Student: The target is a bacterial carrier domain-containing protein: MANAAVLEELNKIFCEVFDDDQIRIFREMTAKDIAGWDSLNHINLIVAVEKRFDIKFTTREIMTYENVGQFADAVEEKLLKSGRTPDLIRR

The starting nanobody, numbered sequentially rather than by an antibody scheme, is: QLQLVESGGGLVQAGGSLRLSCTASGSIDNAGWFRQGPGKEREFVAYITGDGDLEYYADSVKGRFTISRDNAKNTLYLQMNSLKSEDTAVYYCAALRVKKNPRDSVWGKGTRVTVSS

The predicted pose of the binder on its target:
Amino acid sequence: MANAAVLEELNKIFCEVFDDDQIRIFREMTAKDIAGWDSLNHINLIVAVEKRFDIKFTTREIMTYENVGQFADAVEEKLLKSGRTPDLIRR
Amino acid sequence: QLQLVESGGGLVQAGGSLRLSCTASGSIDNAGWFRQGPGKEREFVAYITGDGDLEYYADSVKGRFTISRDNAKNTLYLQMNSLKSEDTAVYYCAALRVKKNPRDSVWGKGTRVTVSS
């Protein structure tokens, strides 16, 4: 359900958090696919996403997602509930 | 090699307080505390950004625990108040290296906290 704009912004965040401009996310991607994606960097990623999209996650929510696709869908769902779109998010 | 050493663990009665310290051998960026209780998976406790402008807490410790840092001393702290038996765990600090590629985490060996009834 996540649209291309959400995925594009999310990919930028992944590149920034993991300091790797070559990362190209895909829906089935998991922590096994990215070196350095441990528990600390998982929190770092969530915080970066919250700041970029101006949304909030609970601790339970961040432990639920099996892959990048589920995470991206949750980001879009939160944007829609907040009445925001990716075009309104400041960089 | 960046190294993290936790200290301050021990035995404390429920309702009590304890302060954990994590001393790094060099500068650290974003950092946090995690814990592993008996028979449980390691779980997030608290997180703080490199400049200290943002703190993040697990729901189970919010309002009772406070993370802080002293960058001049390369030290991370966890103040634990109103301790409960479910806070019994080995507590680990973890931090990112400043300006290293790749940005992987460094973990301490842990310090044990036991909260008695």

Every structure and binding outcome here is a computational prediction, not a measurement.

The first trial makes Y47D, A95L and S105Q. Binder Tyr47 lies against target Leu40, Ile43, Asn44 and Val47, hydrogen-bonding to Asn44. Binder Ala95 grazes target Leu40, while Ser105 touches it and hydrogen-bonds to target Asp38. Improvement or regression?

Tutor: A large predicted regression, with no reliable binding pose. Putting a charge against hydrophobic side chains may be responsible, though three things change together. The starting design remains the template, our best so far.

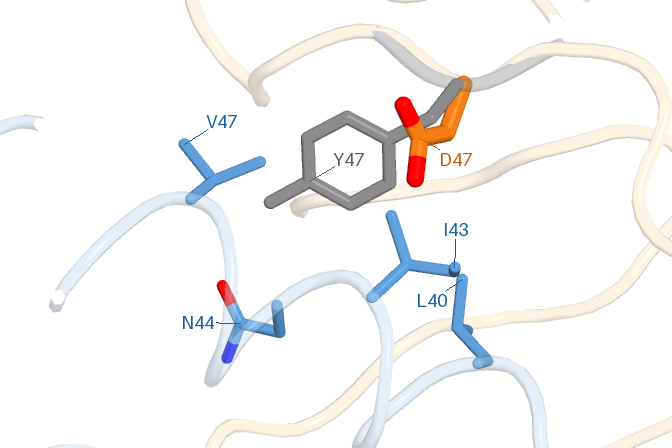
Y47D overlaid on the template's pose, with the old side chain gray, the new one orange, and target Leu40, Ile43, Asn44 and Val47 blue. The close-ups each come from a single predicted structure, whose polar contacts are dashed; the description keeps to bonds found in a majority of the models.

Student: Binder Ala31 grazes target Leu40. Binder Arg103 rests on target Asp19, and its backbone hydrogen-bonds to target Asn41. How do A31L and R103T affect the favourability of binding?

Tutor: It is predicted to fall sharply, and no convincing complex forms. Leucine may crowd the interface, or branched threonine may distort the binder's loop.

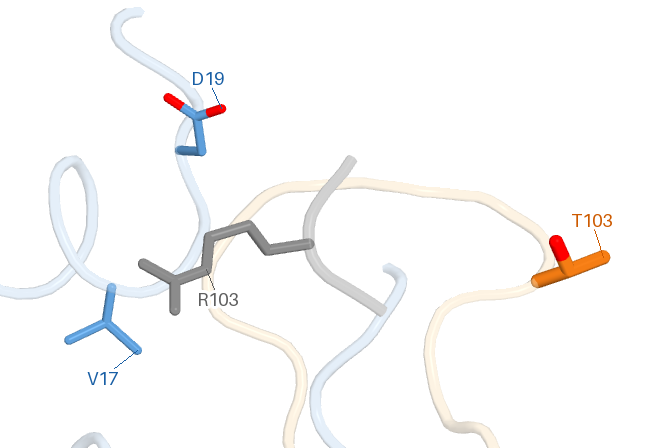
R103T overlaid on the template's pose, with target Val17 and Asp19.

Student: R103Y and S105R replace the side chains meeting target Asp19, Asp38 and Leu40. Does the modelled complex tighten or loosen?

Tutor: It loosens greatly, leaving the binder's placement uncertain. Arginine may be too long for the spot where serine bonds to target Asp38.

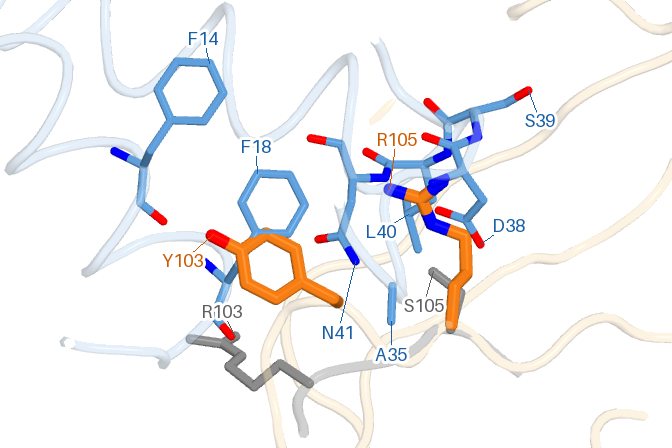
R103Y and S105R overlaid on the template's pose, with target Phe18, Asp38, Leu40 and Asn41.

Student: Y47R replaces the ring on the target's Leu40–Val47 helix, and L54V shortens a side chain touching target Lys51. Tell me whether binding changes.

Tutor: It seems to: predicted binding weakens severely, with no dependable pose. Arginine is probably a poor substitute for a ring on that largely nonpolar surface.

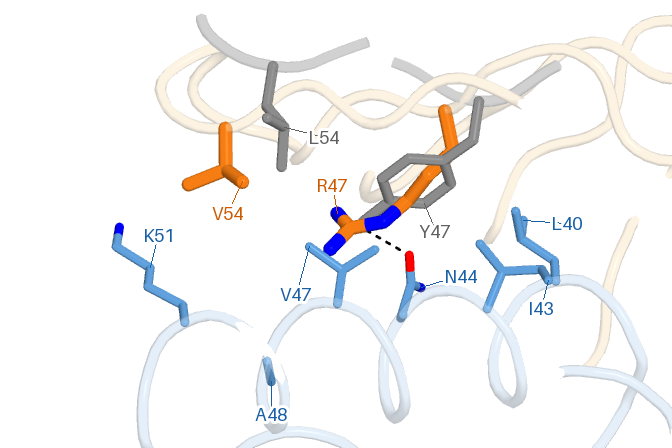
Y47R and L54V, with target Leu40, Ile43, Asn44, Val47 and Lys51.

Student: Binder Leu54 touches target Lys51, and binder Asn101 just reaches target Asp19. If built, would a variant with L54T and N101R beat the template?

Tutor: Probably not; they are predicted to be even, so the template stays. Arg101 rests on target Asp19 and hydrogen-bonds to its backbone, while Thr54 only brushes target Val47 and Lys51. Gain and loss may cancel.

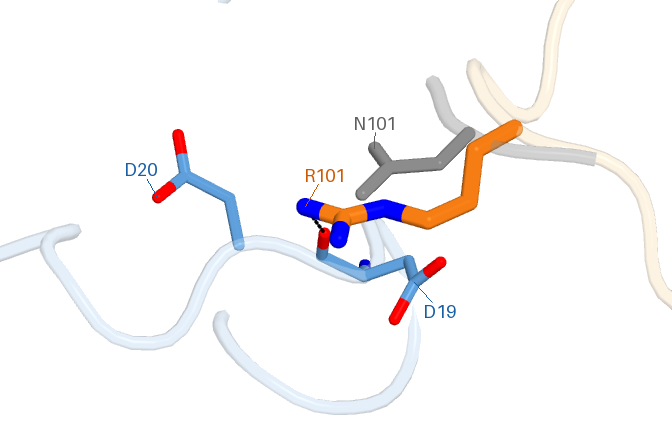
N101R, with target Asp19 and Asp20.

Student: Y47K, N101D and S105N alter contacts with the target's helix, Asp19 and Asp38, respectively. Is that an improvement or a regression?

Tutor: A large computed regression, without a trustworthy pose. Losing the ring is again a suspect, and binder Asp101 might also repel target Asp19.

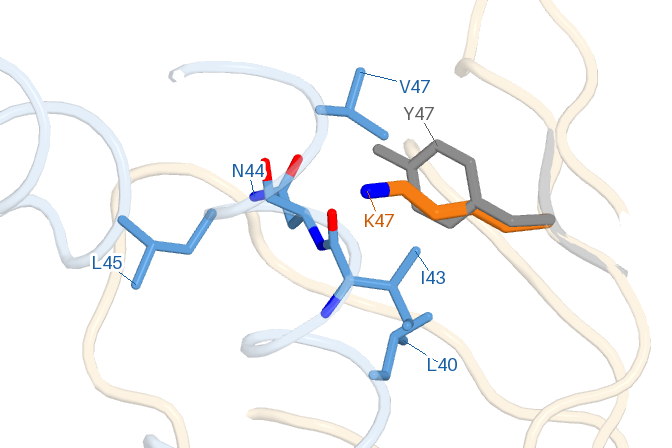
Y47K overlaid on the template's pose, with target Leu40, Ile43, Asn44 and Val47.

Student: Binder Tyr56 hydrogen-bonds to the backbone of target Phe57, and Arg103 meets target Asp19 and Asn41. What do Y56W and R103N do to binding favourability?

Tutor: It rises in the prediction, and this becomes the template. Trp56 spreads over target Ile43, Ile46, Val47, Glu50, Thr59 and Ile62, hydrogen-bonding to Glu50. Asn103 keeps the bond to target Asn41 and adds one to target Phe18's backbone, while binder Phe44 gains target Thr59. The indole's broad hydrophobic contact plausibly helps, but either replacement could contribute.

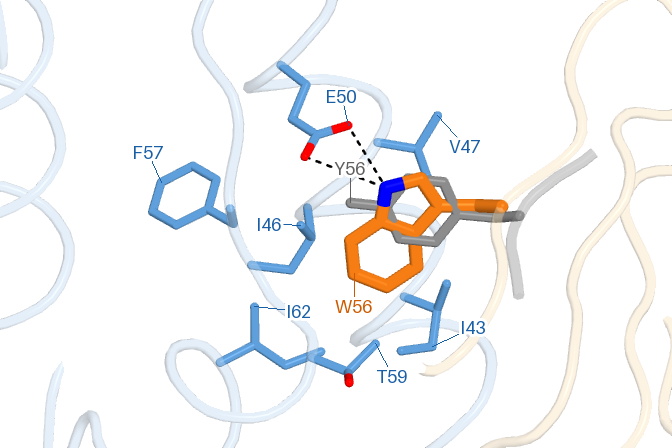
Y56W, with target Ile43, Ile46, Val47, Glu50, Thr59 and Ile62.

Student: Binder Asp53 has no steady contact, Asn103 bonds to target Phe18 and Asn41, and Asp104 skims target Gly36, Asp38 and Asn41. Do D53Y, N103Y and D104E tighten or loosen the modelled complex?

Tutor: They loosen it. Tyr53 finds no lasting partner, Glu104 only grazes target Gly36, and Tyr103 loses the bond to target Phe18, perhaps because a ring cannot fit where a short polar group does.

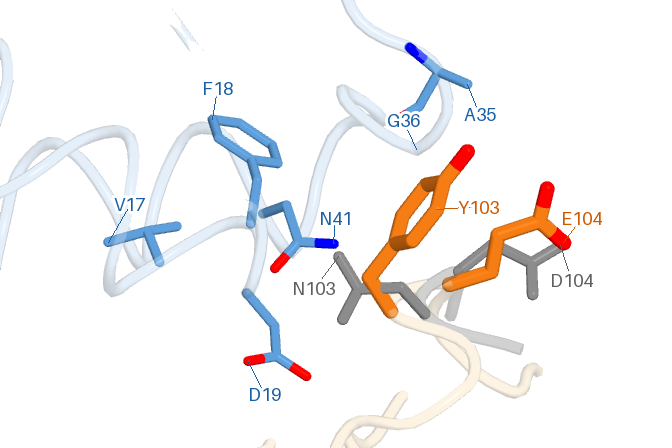
N103Y and D104E, with target Phe18, Gly36 and Asn41.

Student: Binder Asn30 hydrogen-bonds to target Asn44, and Ala94 sits against target Leu40. Do N30L and A94Y affect binding?

Tutor: Apparently: predicted binding is far weaker, and no clear pose emerges. Leucine's side chain cannot hydrogen-bond, and tyrosine may collide with target Leu40.

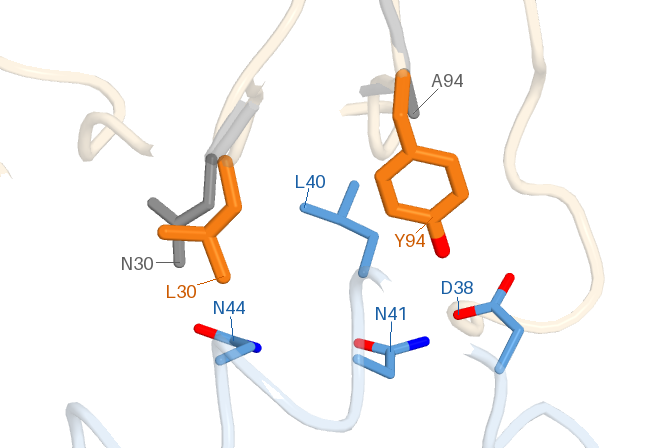
N30L and A94Y overlaid on the template's pose, with target Leu40 and Asn44.

Student: Binder Leu54 now contacts target Val47 and Lys51, and Leu96 contacts target Leu40. Would a variant with L54T and L96E outdo the template?

Tutor: Probably not; it is expected to fall short. Thr54 hydrogen-bonds to target Lys51, and binder Trp56 gains target Phe57. However, Glu96 trades target Leu40 for a bond to Asn44, and binder Phe44 loses target Thr59. Partly burying a carboxylate may cost more than the new bonds repay.

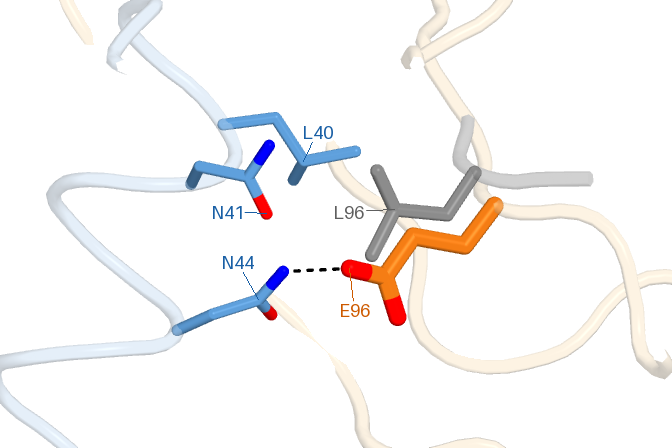
L96E, with target Leu40, Asn41 and Asn44.

Student: Take D53W, L54W and W56Y. Binder Asp53 lacks a steady partner, Leu54 meets target Val47 and Lys51, and Trp56 covers the patch around target Glu50 and Ile62. Improvement or regression?

Tutor: A large predicted regression. Trp53 makes no stable contact, Trp54 touches only target Lys51, and Tyr56 has just its bond to target Phe57's backbone. Uncovering the patch probably hurts, though the added bulk may too.

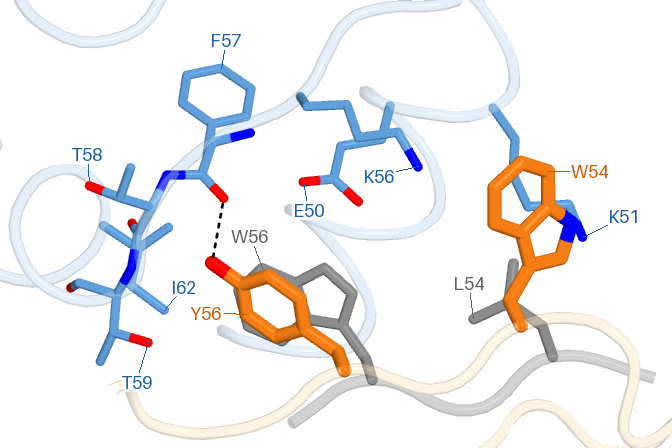
W56Y and L54W, with target Glu50, Lys51, Phe57 and Ile62.

Student: Binder Tyr47 lies along the target helix, and Ala95 grazes target Leu40. How does binding favourability respond to Y47L and A95Y?

Tutor: It drops steeply in the model, with no settled pose. Hydrophobicity alone may not replace tyrosine's ring and its bond to target Asn44, or Tyr95 may not fit.

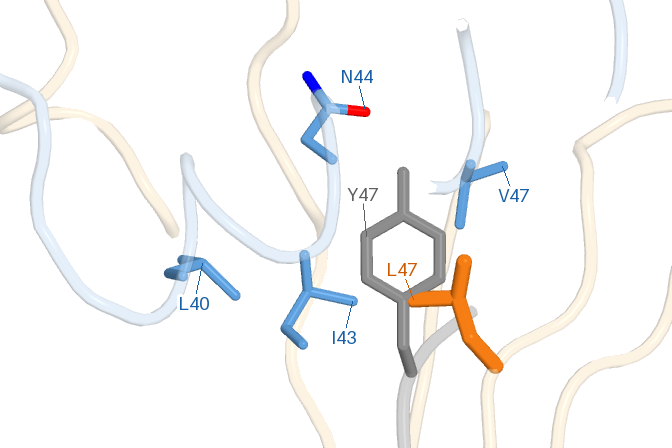
Y47L, with target Leu40, Ile43, Asn44 and Val47.

Student: A94M, A95F and D104K replace the alanines beside target Leu40 and the aspartate skimming target Gly36, Asp38 and Asn41. Is the modelled complex tighter or looser?

Tutor: Much looser, with no credible arrangement. Overcrowding around target Leu40 would fit the other trials that enlarge these alanines.

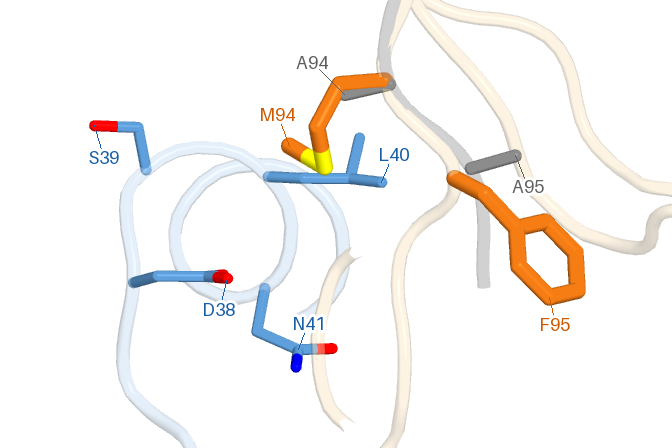
A94M and A95F overlaid on the template's pose, with target Asp38, Ser39, Leu40 and Asn41.

Student: Binder Glu55 has no steady contact, Trp56 covers the target's Glu50 and Ile62 patch, and Leu96 touches target Leu40. Tell me whether E55I, W56Y and L96S affect binding.

Tutor: They seem to: predicted binding improves, and all three enter the template. Ser96 hydrogen-bonds to target Asn44, and this time Tyr56 bonds to target Glu50 and touches Ile62. Binder Asn30 gains packing against target Asn44, binder Phe44 reaches target Met63, and binder Asp53 forms a salt bridge with target Lys51. Meanwhile, binder Tyr47 and Leu54 lose packing against target Asn44 and Lys51, respectively. Tyrosine may suffice at 56 when it engages the patch. Ile55 has no steady partner, so contacts don't explain its role.

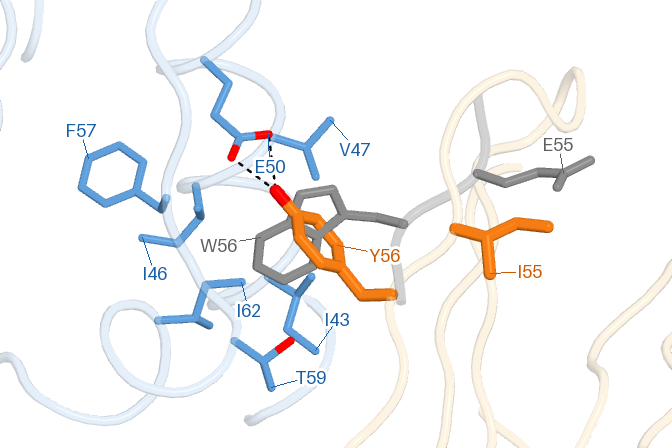
W56Y and E55I, with target Val47, Glu50, Phe57 and Ile62.

Student: Binder Leu54 touches target Val47, while Asn103 bonds to target Phe18 and Asn41. Built with L54T and N103S, would the binder beat the template?

Tutor: Most likely, according to the prediction, so both carry forward. Thr54 and Ser103 keep their predecessors' contacts, and the salt bridge to target Lys51 disappears. The contacts don't account for this gain.

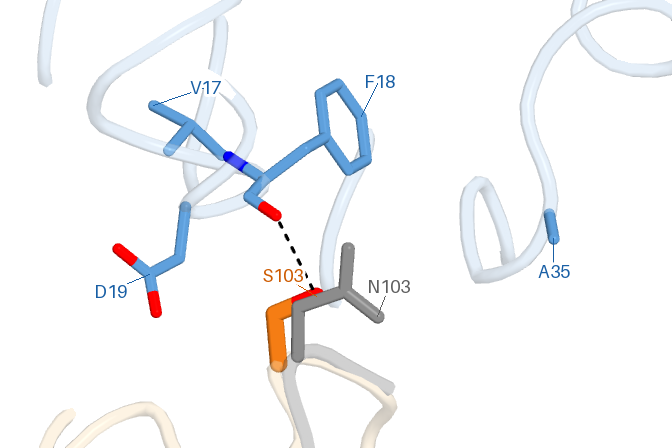
N103S, with target Val17, Phe18 and Asp19.

Student: Binder Ser103 bonds to target Phe18 and Asn41, and Asp104 brushes target Gly36 and Asn41. Are S103G and D104K an improvement or a regression?

Tutor: Neither; predicted binding is on par, and the template stays. Gly103 bonds through its backbone to target Val17 and Asn41, and Lys104 grazes the latter. Binder Asn101 gains target Glu16 and Asp19, while binder Lys100 loses its bond to target Glu16 and binder Asn30 its packing against target Asn44. The loop seems to exchange comparable contacts.

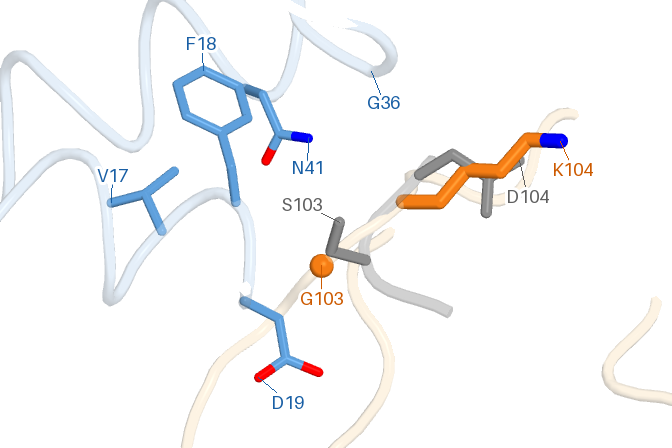
S103G and D104K, with target Val17, Phe18, Asp19 and Asn41.

Student: Binder Gly32 just reaches target Leu40, and Tyr47 covers target Leu40, Ile43 and Val47 while bonding to Asn44. How do G32F and Y47R affect favourability?

Tutor: Computed favourability plunges, and the binder has no reliable placement. Crowding target Leu40 and losing the tyrosine are both plausible causes.

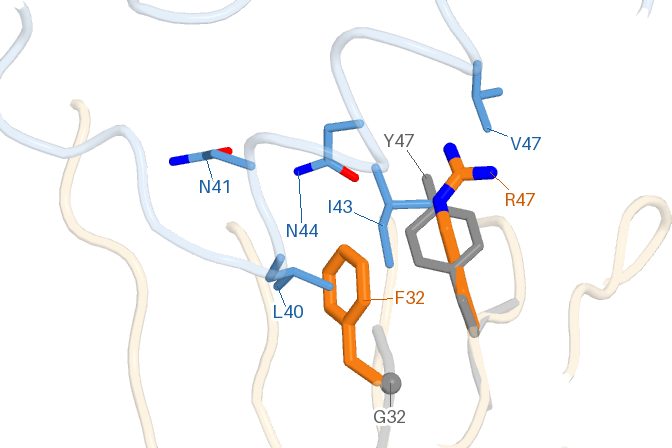
Y47R and G32F overlaid on the template's pose, with target Leu40, Ile43, Asn44 and Val47.

Student: Binder Ser96 hydrogen-bonds to target Asn44, and Lys100 to target Glu16's backbone. Do S96N and K100R tighten or loosen the modelled complex?

Tutor: They loosen it. Asn96 bonds to both target Asn41 and Asn44, but Arg100 has no lasting contact. That loss, or a poorer fit at 96, may outweigh the added bond.

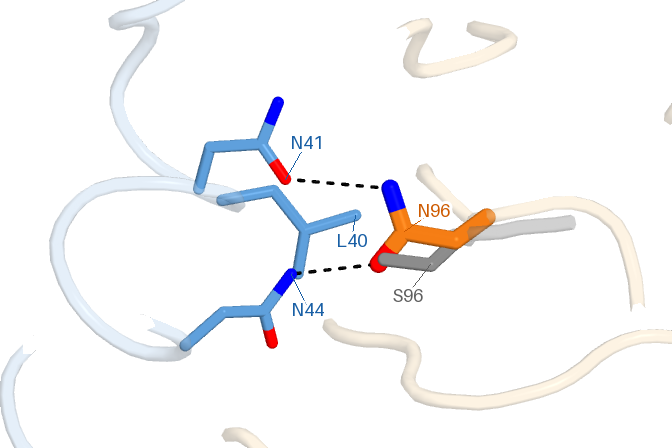
S96N, with target Leu40, Asn41 and Asn44.

Student: Which design is best overall?

Tutor: The current template, predicted to bind far better than the start, with a confidently modelled interface. It carries L54T, E55I, L96S and R103S: QLQLVESGGGLVQAGGSLRLSCTASGSIDNAGWFRQGPGKEREFVAYITGDGDTIYYADSVKGRFTISRDNAKNTLYLQMNSLKSEDTAVYYCAASRVKKNPSDSVWGKGTRVTVSS

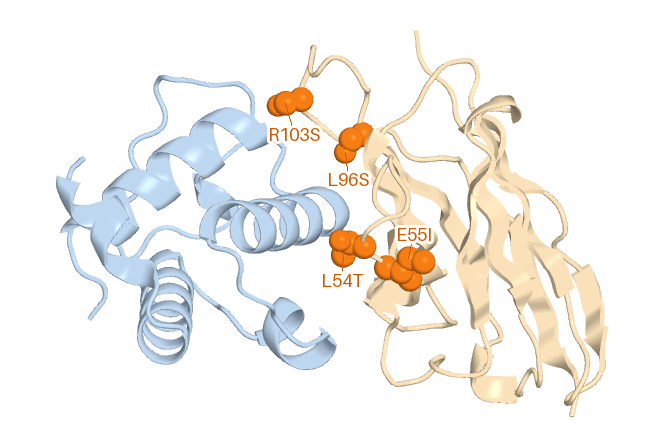
The final complex, with the target pale blue, the binder pale orange, and side chains differing from the start as orange spheres.

Student: What does this target want from a binder?

Tutor: The predictions favour aromatic cover for its hydrophobic helical surface. Binder Tyr47 lies over target Leu40, Ile43 and Val47, supported by binder Phe34 and Phe44. Position 56 suits a hydrogen-bonding aromatic that reaches target Glu50 and Ile62, with threonine accepted nearby at 54.

Around that core, they favour mostly neutral hydrogen-bond partners: binder Asn30 and Ser96 for target Asn44, binder Ser105 and Trp107 for target Asp38, and a small residue at 103 beside target Phe18 and Asn41. Binder Lys100, reaching target Glu16's backbone, also looks worth keeping.

They disfavour replacing binder Tyr47, putting glutamate at 96, or enlarging binder positions 31, 32, 94, 95 and 105 around target Leu40. Since every trial combines replacements, each of these preferences is an inference.